A phenylalanine on a target helix, flanked by acidic side chains and a leucine-bearing loop, was the landmark of this binding site. The target was a glutaredoxin domain-containing protein from Candidatus Omnitrophica bacterium 4484_70.2, possibly a single domain of it.

Target sequence: MTNLKKDIYLKLMEEIILFSGEGCPACDEVKKHLKNPSRIKIVDVTKDEDYARLAFENDILAIPTVAIKTSDGIKKCELKFEGNTVKAKCGNKEIIL

Starting minibinder, 63 residues: MTAKEFLEKLKEFREEKGPAFDDIYEKAVRRVRRYEKNGEKEPNSAFLEFLYKIFKREHDEIN

Predicted structure:
């Protein structure tokens, strides 16, 4: 299996979630700068009970928070603003959002 | 709702209904302490208020 095929497979299995909600100017700022909004599932933890519980059970109490969801669970990423670009650092990977 | 207020309200449930809520309260305490210890962003007020409403409903359903 080539590294390229493995990388494509892993990307298809990963879901990028932006935990967001009301009363969150920083959430609005992230949404404003998204380069690939169709690739990101934006959820509202102040209104959607299922995602509020998901966030709570995975140690996510602050918003905005970006996480990668796979069949193995949720991995919280570090948000970085670099100029007009928002990136998520997820372990050793960086993703342009 | 502040993180302190959130924990105080959940503690009241624990005291009223006994050990059925011990796990929820302890989880909340750990998560808030982790944010404080790591210097992470403050928990969102509206999010905590929504979580409180969810847990209050579950508390009321237990009887």

Every structure and outcome here came from a computer prediction of the interface, and none was measured in a laboratory. Each mutant carried substitutions in the binder and was compared with the parent sequence, meaning the best design up to that point.

## Mutant 1: N44M, I54K

In a binder loop, N44 formed a backbone-to-backbone hydrogen bond with target L61 and rested against I63. On binder helix 3, I54 touched target E49. With methionine and lysine in their places, the modelled interaction became much weaker.

No reliable binding arrangement emerged. Asparagine supports unusual loop conformations, so its loss may have disturbed the backbone pairing, although the lysine could also have been responsible.

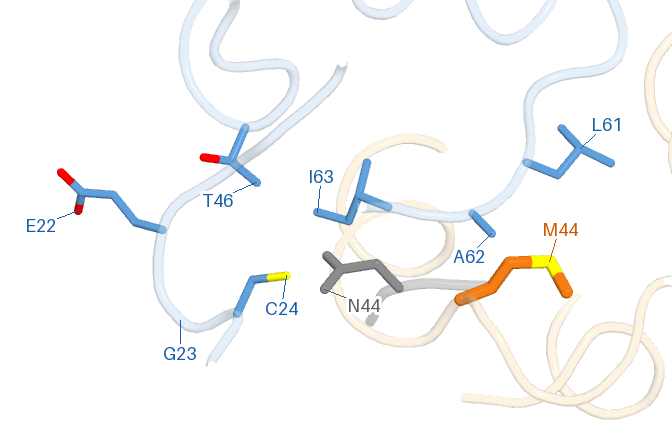
N44M near target L61, A62 and I63, with the old side chain gray, the new one orange and target residues blue. Dashes in these pictures mark polar contacts in a single prediction; some don't hold up in repeat predictions, and the text doesn't count them.

## Mutant 2: Y35E, F47S

Binder Y35, on helix 2, lay against target L61 and hydrogen-bonded to its backbone. F47, on binder helix 3, covered target V45, A52, A55 and L61. Replacing both greatly weakened the modelled interaction.

The binder could not be placed with confidence. A charged glutamate and a small serine probably offered poor cover for this hydrophobic patch.

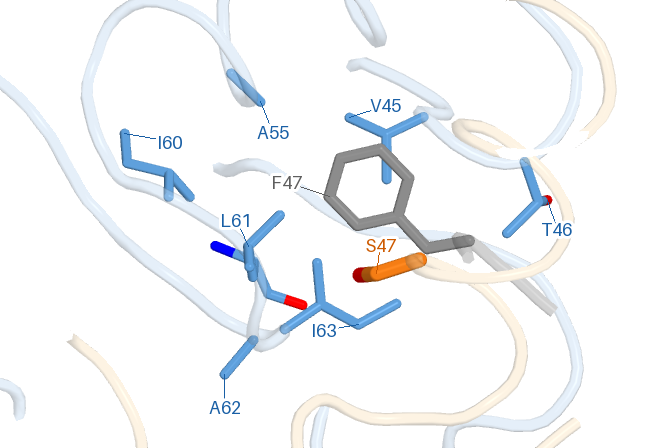
F47S, superimposed on the earlier design's pose, beside target V45, A55 and L61.

## Mutant 3: K27E, A28E, E40M, E58M

On binder helix 2, K27 and A28 both touched target F56. Binder K27, E40 and E58 formed salt bridges with target E57, K76 and R53, respectively. The modelled interaction was far weaker after these substitutions.

The complex had no dependable geometry. Possible causes included the removal of charge pairs and the crowding of a glutamate against target F56.

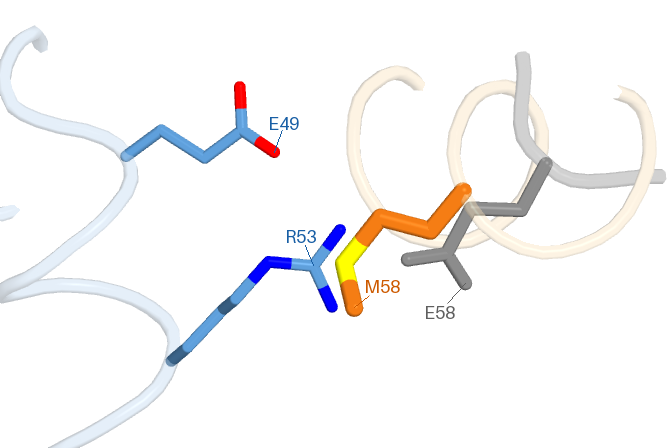
E58M, overlaid on the earlier design's pose, with target E49 and R53.

## Mutant 4: L51I, E58W

On binder helix 3, L51 contacted target A52 and F56, while binder E58 paired with target R53 but sat near the like-charged E49. This mutant gave a weaker modelled interaction.

Isoleucine kept the leucine's partners, whereas tryptophan only grazed target R53. Losing the salt bridge may have outweighed any relief from repulsion, though the altered branching at binder position 51 could have contributed.

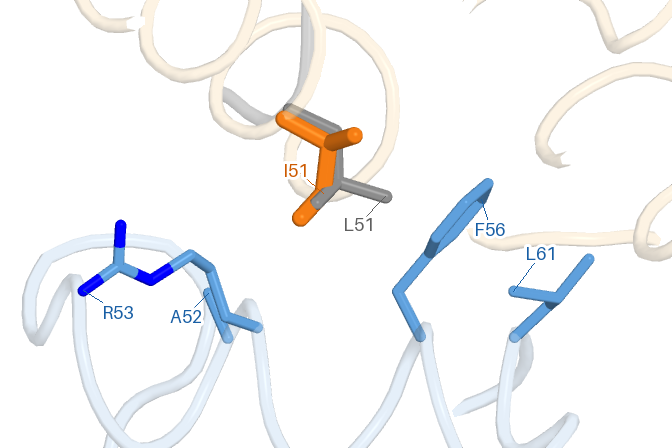
L51I beside target A52, R53 and F56.

## Mutant 5: R31F, F47I

From binder helix 2, R31 hydrogen-bonded to the backbone of target F56 and E57, formed a salt bridge with D59 and touched L61. Binder F47 occupied the hydrophobic patch around target V45. The modelled interaction stayed about the same, and the parent sequence was retained.

Binder F31 touched only target L61, and binder I47 met target V45, L61 and I63. The contacts did not explain why losing the arginine's polar bonds cost so little.

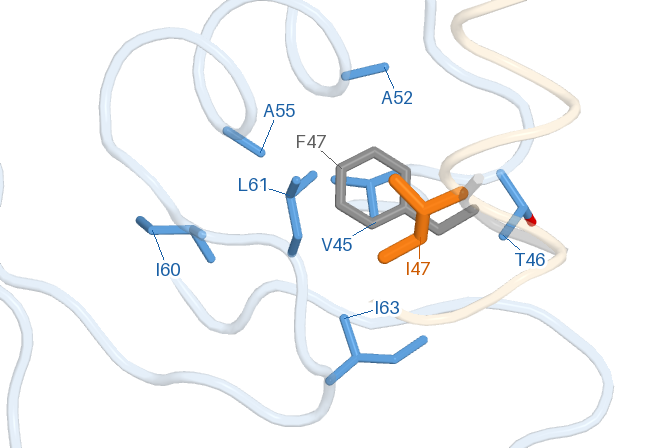
F47I among target V45, A52, L61 and I63.

## Mutant 6: K27R, K41L, L51Y, I54F

Binder K27 contacted target F56 and E57, and the binder's loop residue K41 skimmed target A62, I63 and P64. Binder L51 sat against target A52 and F56, and binder I54 against target E49. Together, the substitutions made the modelled interaction much weaker.

The prediction left the binder's placement uncertain. Two new aromatic rings on helix 3 may have been too bulky to fit against the target helix.

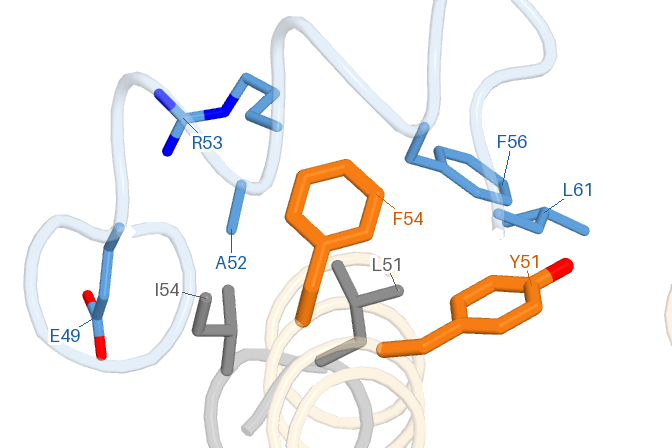
L51Y and I54F with target E49, A52, R53 and F56.

## Mutant 7: F50R, L51K

Binder F50 spread across target V45 through E49 and A52, while its neighbor L51 reached target A52 and F56. Making both positions basic weakened the modelled interaction sharply.

No trustworthy complex was predicted. Despite the acidic residues nearby, burying charges in the hydrophobic center of the interface was probably too costly.

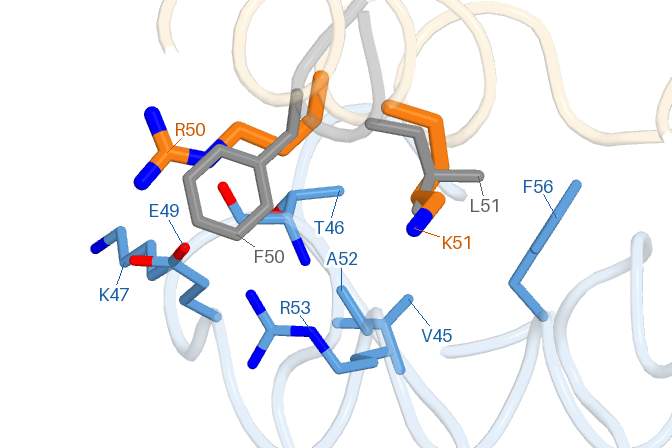
F50R and L51K facing target V45, E49, A52 and F56.

## Mutant 8: R31K, F47L

Binder R31 had engaged target F56, E57, D59 and L61, and binder F47 had covered target V45, A52, A55 and L61. With lysine and leucine, the modelled interaction grew stronger, and this mutant became the parent sequence.

Lysine preserved the salt bridge to target D59 and the hydrogen bond to the F56 backbone. Leucine retained target V45, A52 and L61. Smaller side chains of similar chemistry may have fitted more comfortably, but neither was tested alone.

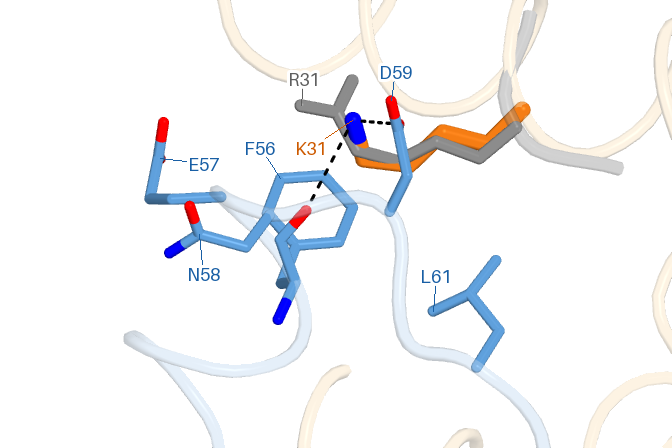
R31K near target F56, E57 and D59.

## Mutant 9: F50M, E61A

Binder F50 lay across the target stretch from V45 to E49 and touched A52. E61, farther along binder helix 3, had no consistent target partner. The result was a stronger modelled interaction, so both substitutions joined the parent sequence.

Methionine contacted target T46, K47, E49 and A52. Binder Y35 gained contact with target A62, while binder K27 lost its salt bridge. Flexible methionine may have followed the surface better, or removing a glutamate may have eased repulsion from this acidic site.

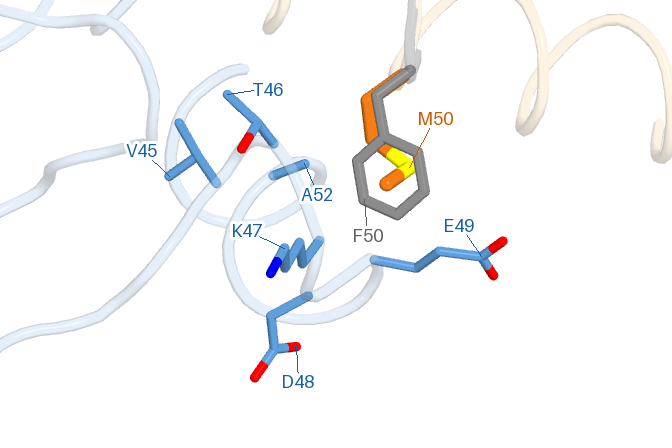
F50M alongside target T46, K47, E49 and A52.

## Mutant 10: K31R, F55L

Binder K31 bonded to the backbone of target F56 and paired with D59. F55, on binder helix 3, leaned on target F56. The modelled interaction weakened when both were replaced.

Arginine hydrogen-bonded to the backbone of target E57 but lacked the D59 salt bridge, and leucine scarcely reached target F56. Either loss could have accounted for the decline.

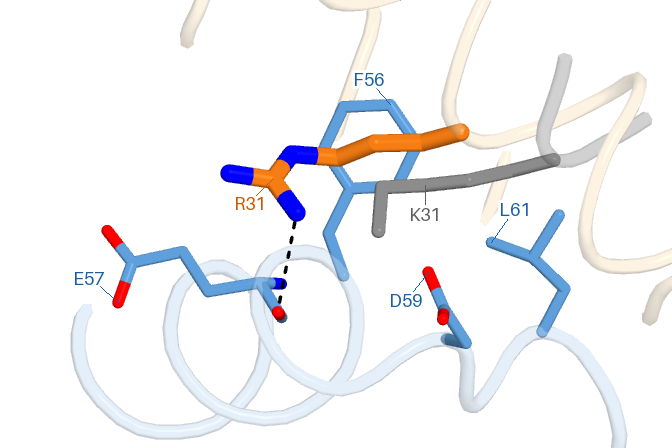
K31R with target F56, E57, D59 and L61.

## Mutant 11: K31R, P43L

Binder K31, the partner of target F56 and D59, was changed this time together with P43, a binder loop residue resting on target L61. A weaker modelled interaction followed.

Leucine maintained the contact with target L61. Arginine bonded to the target backbone but again made no salt bridge with D59. This suggested that lysine suited the parent sequence better, although losing proline could also have loosened the loop.

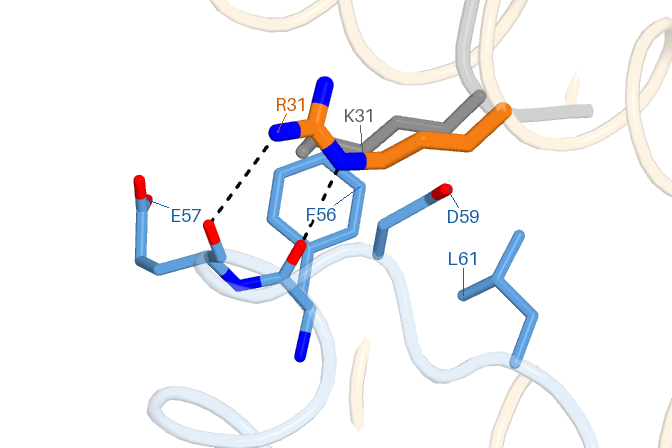
K31R beside target F56, D59 and L61.

## Mutant 12: V32I, M50I

V32, on binder helix 2, only brushed target L61, and binder M50 touched target T46, K47, E49 and A52. Isoleucine at both positions left the modelled interaction weaker.

Binder I32 added no firm contact, and binder I50 missed target T46, though binder K27 regained its salt bridge. The shorter, branched side chain plausibly lacked methionine's reach.

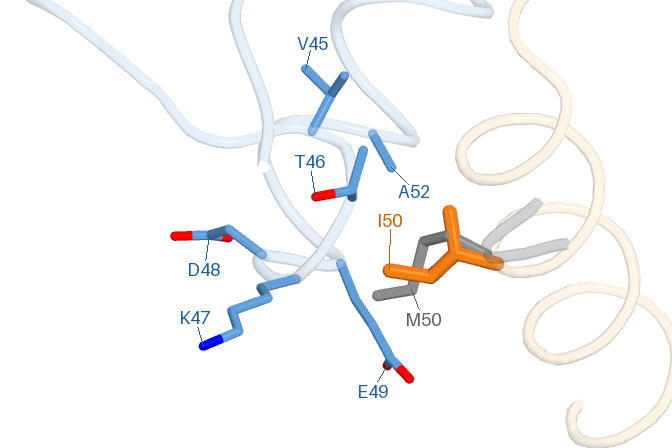
M50I near target T46, K47, E49 and A52.

## Mutant 13: R34M, P43N

On binder helix 2, R34 formed a salt bridge with target D59, while binder P43 contacted target L61. The modelled interaction came out weaker than that of the parent sequence.

Methionine touched target D59 without pairing with its charge. Binder N43 made a new backbone hydrogen bond with target I63, but the one between binder N44 and target L61 disappeared. The new bond apparently did not repay these losses.

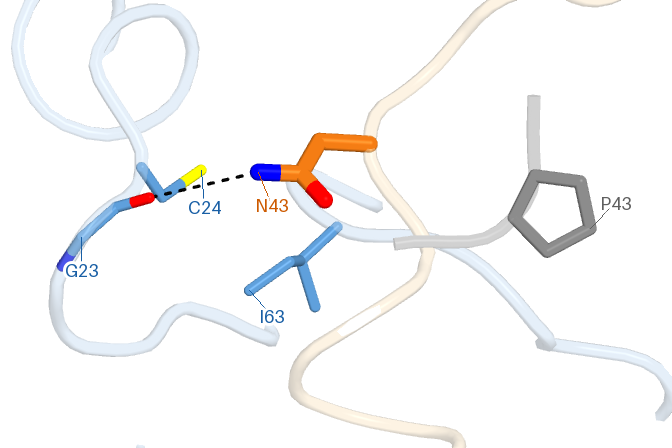
P43N near target G23, C24 and I63, with the old binder superimposed on the new pose.

## Mutant 14: Y35T, L47I

Binder Y35 now lay against target L61 and A62 and hydrogen-bonded to the target backbone at D59, L61 and A62. Binder L47 touched target V45, A52 and L61. These substitutions weakened the modelled interaction.

Threonine made only glancing contact with target L61, and isoleucine traded target A52 for A62 and I63. The lost hydrogen bonds, the shifted packing or both may have mattered.

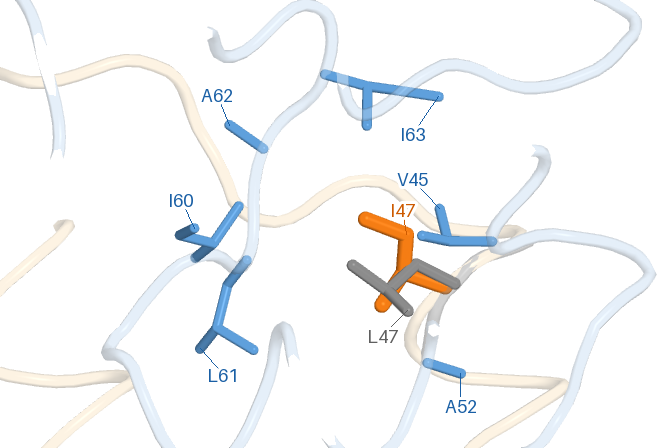
L47I among target V45, A52, L61 and I63.

## Mutant 15: L47M, I54L

Binder L47 sat among target V45, A52 and L61, and binder I54 lay against target E49 and R53. With methionine and leucine there, the modelled interaction lost strength.

Methionine reached target A55 in place of A52, while leucine kept the isoleucine's partners. Since both positions remained hydrophobic, side-chain shape was the likelier cause.

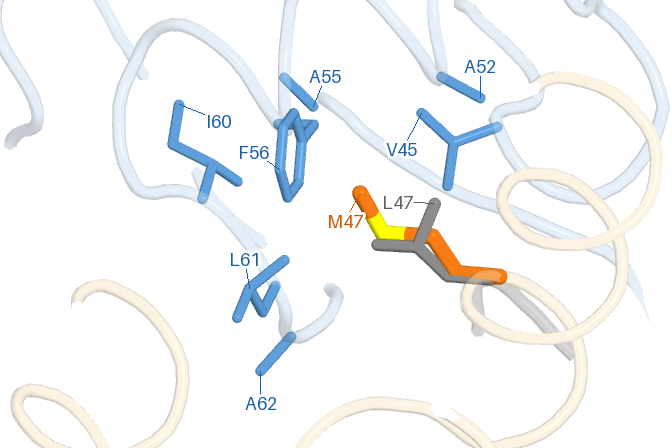
L47M with target V45, A52, A55 and L61.

## Mutant 16: D23R, E26R, K27E, Y35T

All four positions lay on binder helix 2. D23 and E26 had no persistent target contacts, and K27 by now only grazed target F56. Binder Y35 engaged the target loop at D59, L61 and A62. The modelled interaction became stronger, and the substitutions were kept.

Threonine rested against target L61, the arginines found no steady partners, and binder E27 remained marginal. Direct contacts therefore did not explain the gain. A more positive helix may have complemented the acidic site from a distance. Y35T had also appeared in mutant 14 and could not be credited alone.

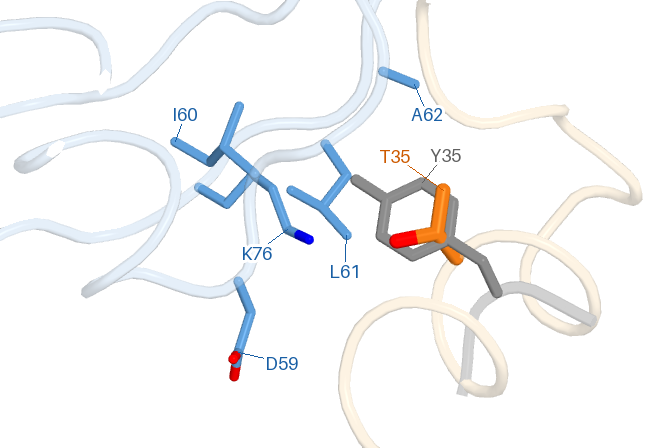
Y35T beside target D59, L61 and A62.

## What the target favored

Mutant 16 was the best design overall, with a far stronger modelled interaction than the starting binder. It carried D23R, E26R, K27E, R31K, Y35T, F47L, F50M and E61A.

Final sequence: MTAKEFLEKLKEFREEKGPAFDRIYREAVRKVRRTEKNGEKEPNSALLEMLYKIFKREHDAIN

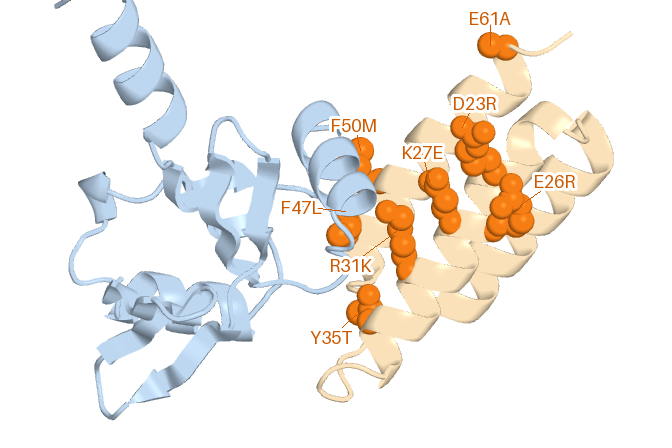
The final complex, with the target pale blue, the binder pale orange and side chains that differ from the start shown as orange spheres.

The predictions favored a hydrophobic center built from moderately sized side chains. Binder L47 covered target V45, A52 and L61, and flexible binder M50 stretched toward target T46. A small A28, an aliphatic L51 and an aromatic F55 on the binder surrounded target F56, while binder V32 and T35 met target L61.

Around that center, the predictions favored complementary polar groups. Binder K31 and R34 paired with target D59, binder R57 with target E49, and binder E58 with target R53. Binder N44 supplied a backbone hydrogen bond to target L61.

Since substitutions always came in groups, the lessons for single positions remained inferences. The predictions disfavored mutants that put polar or charged residues at binder positions 28, 47, 50 or 51, placed bulky rings at 51 and 54, replaced P43 or N44, or gave up the salt bridges made by R34 and E58.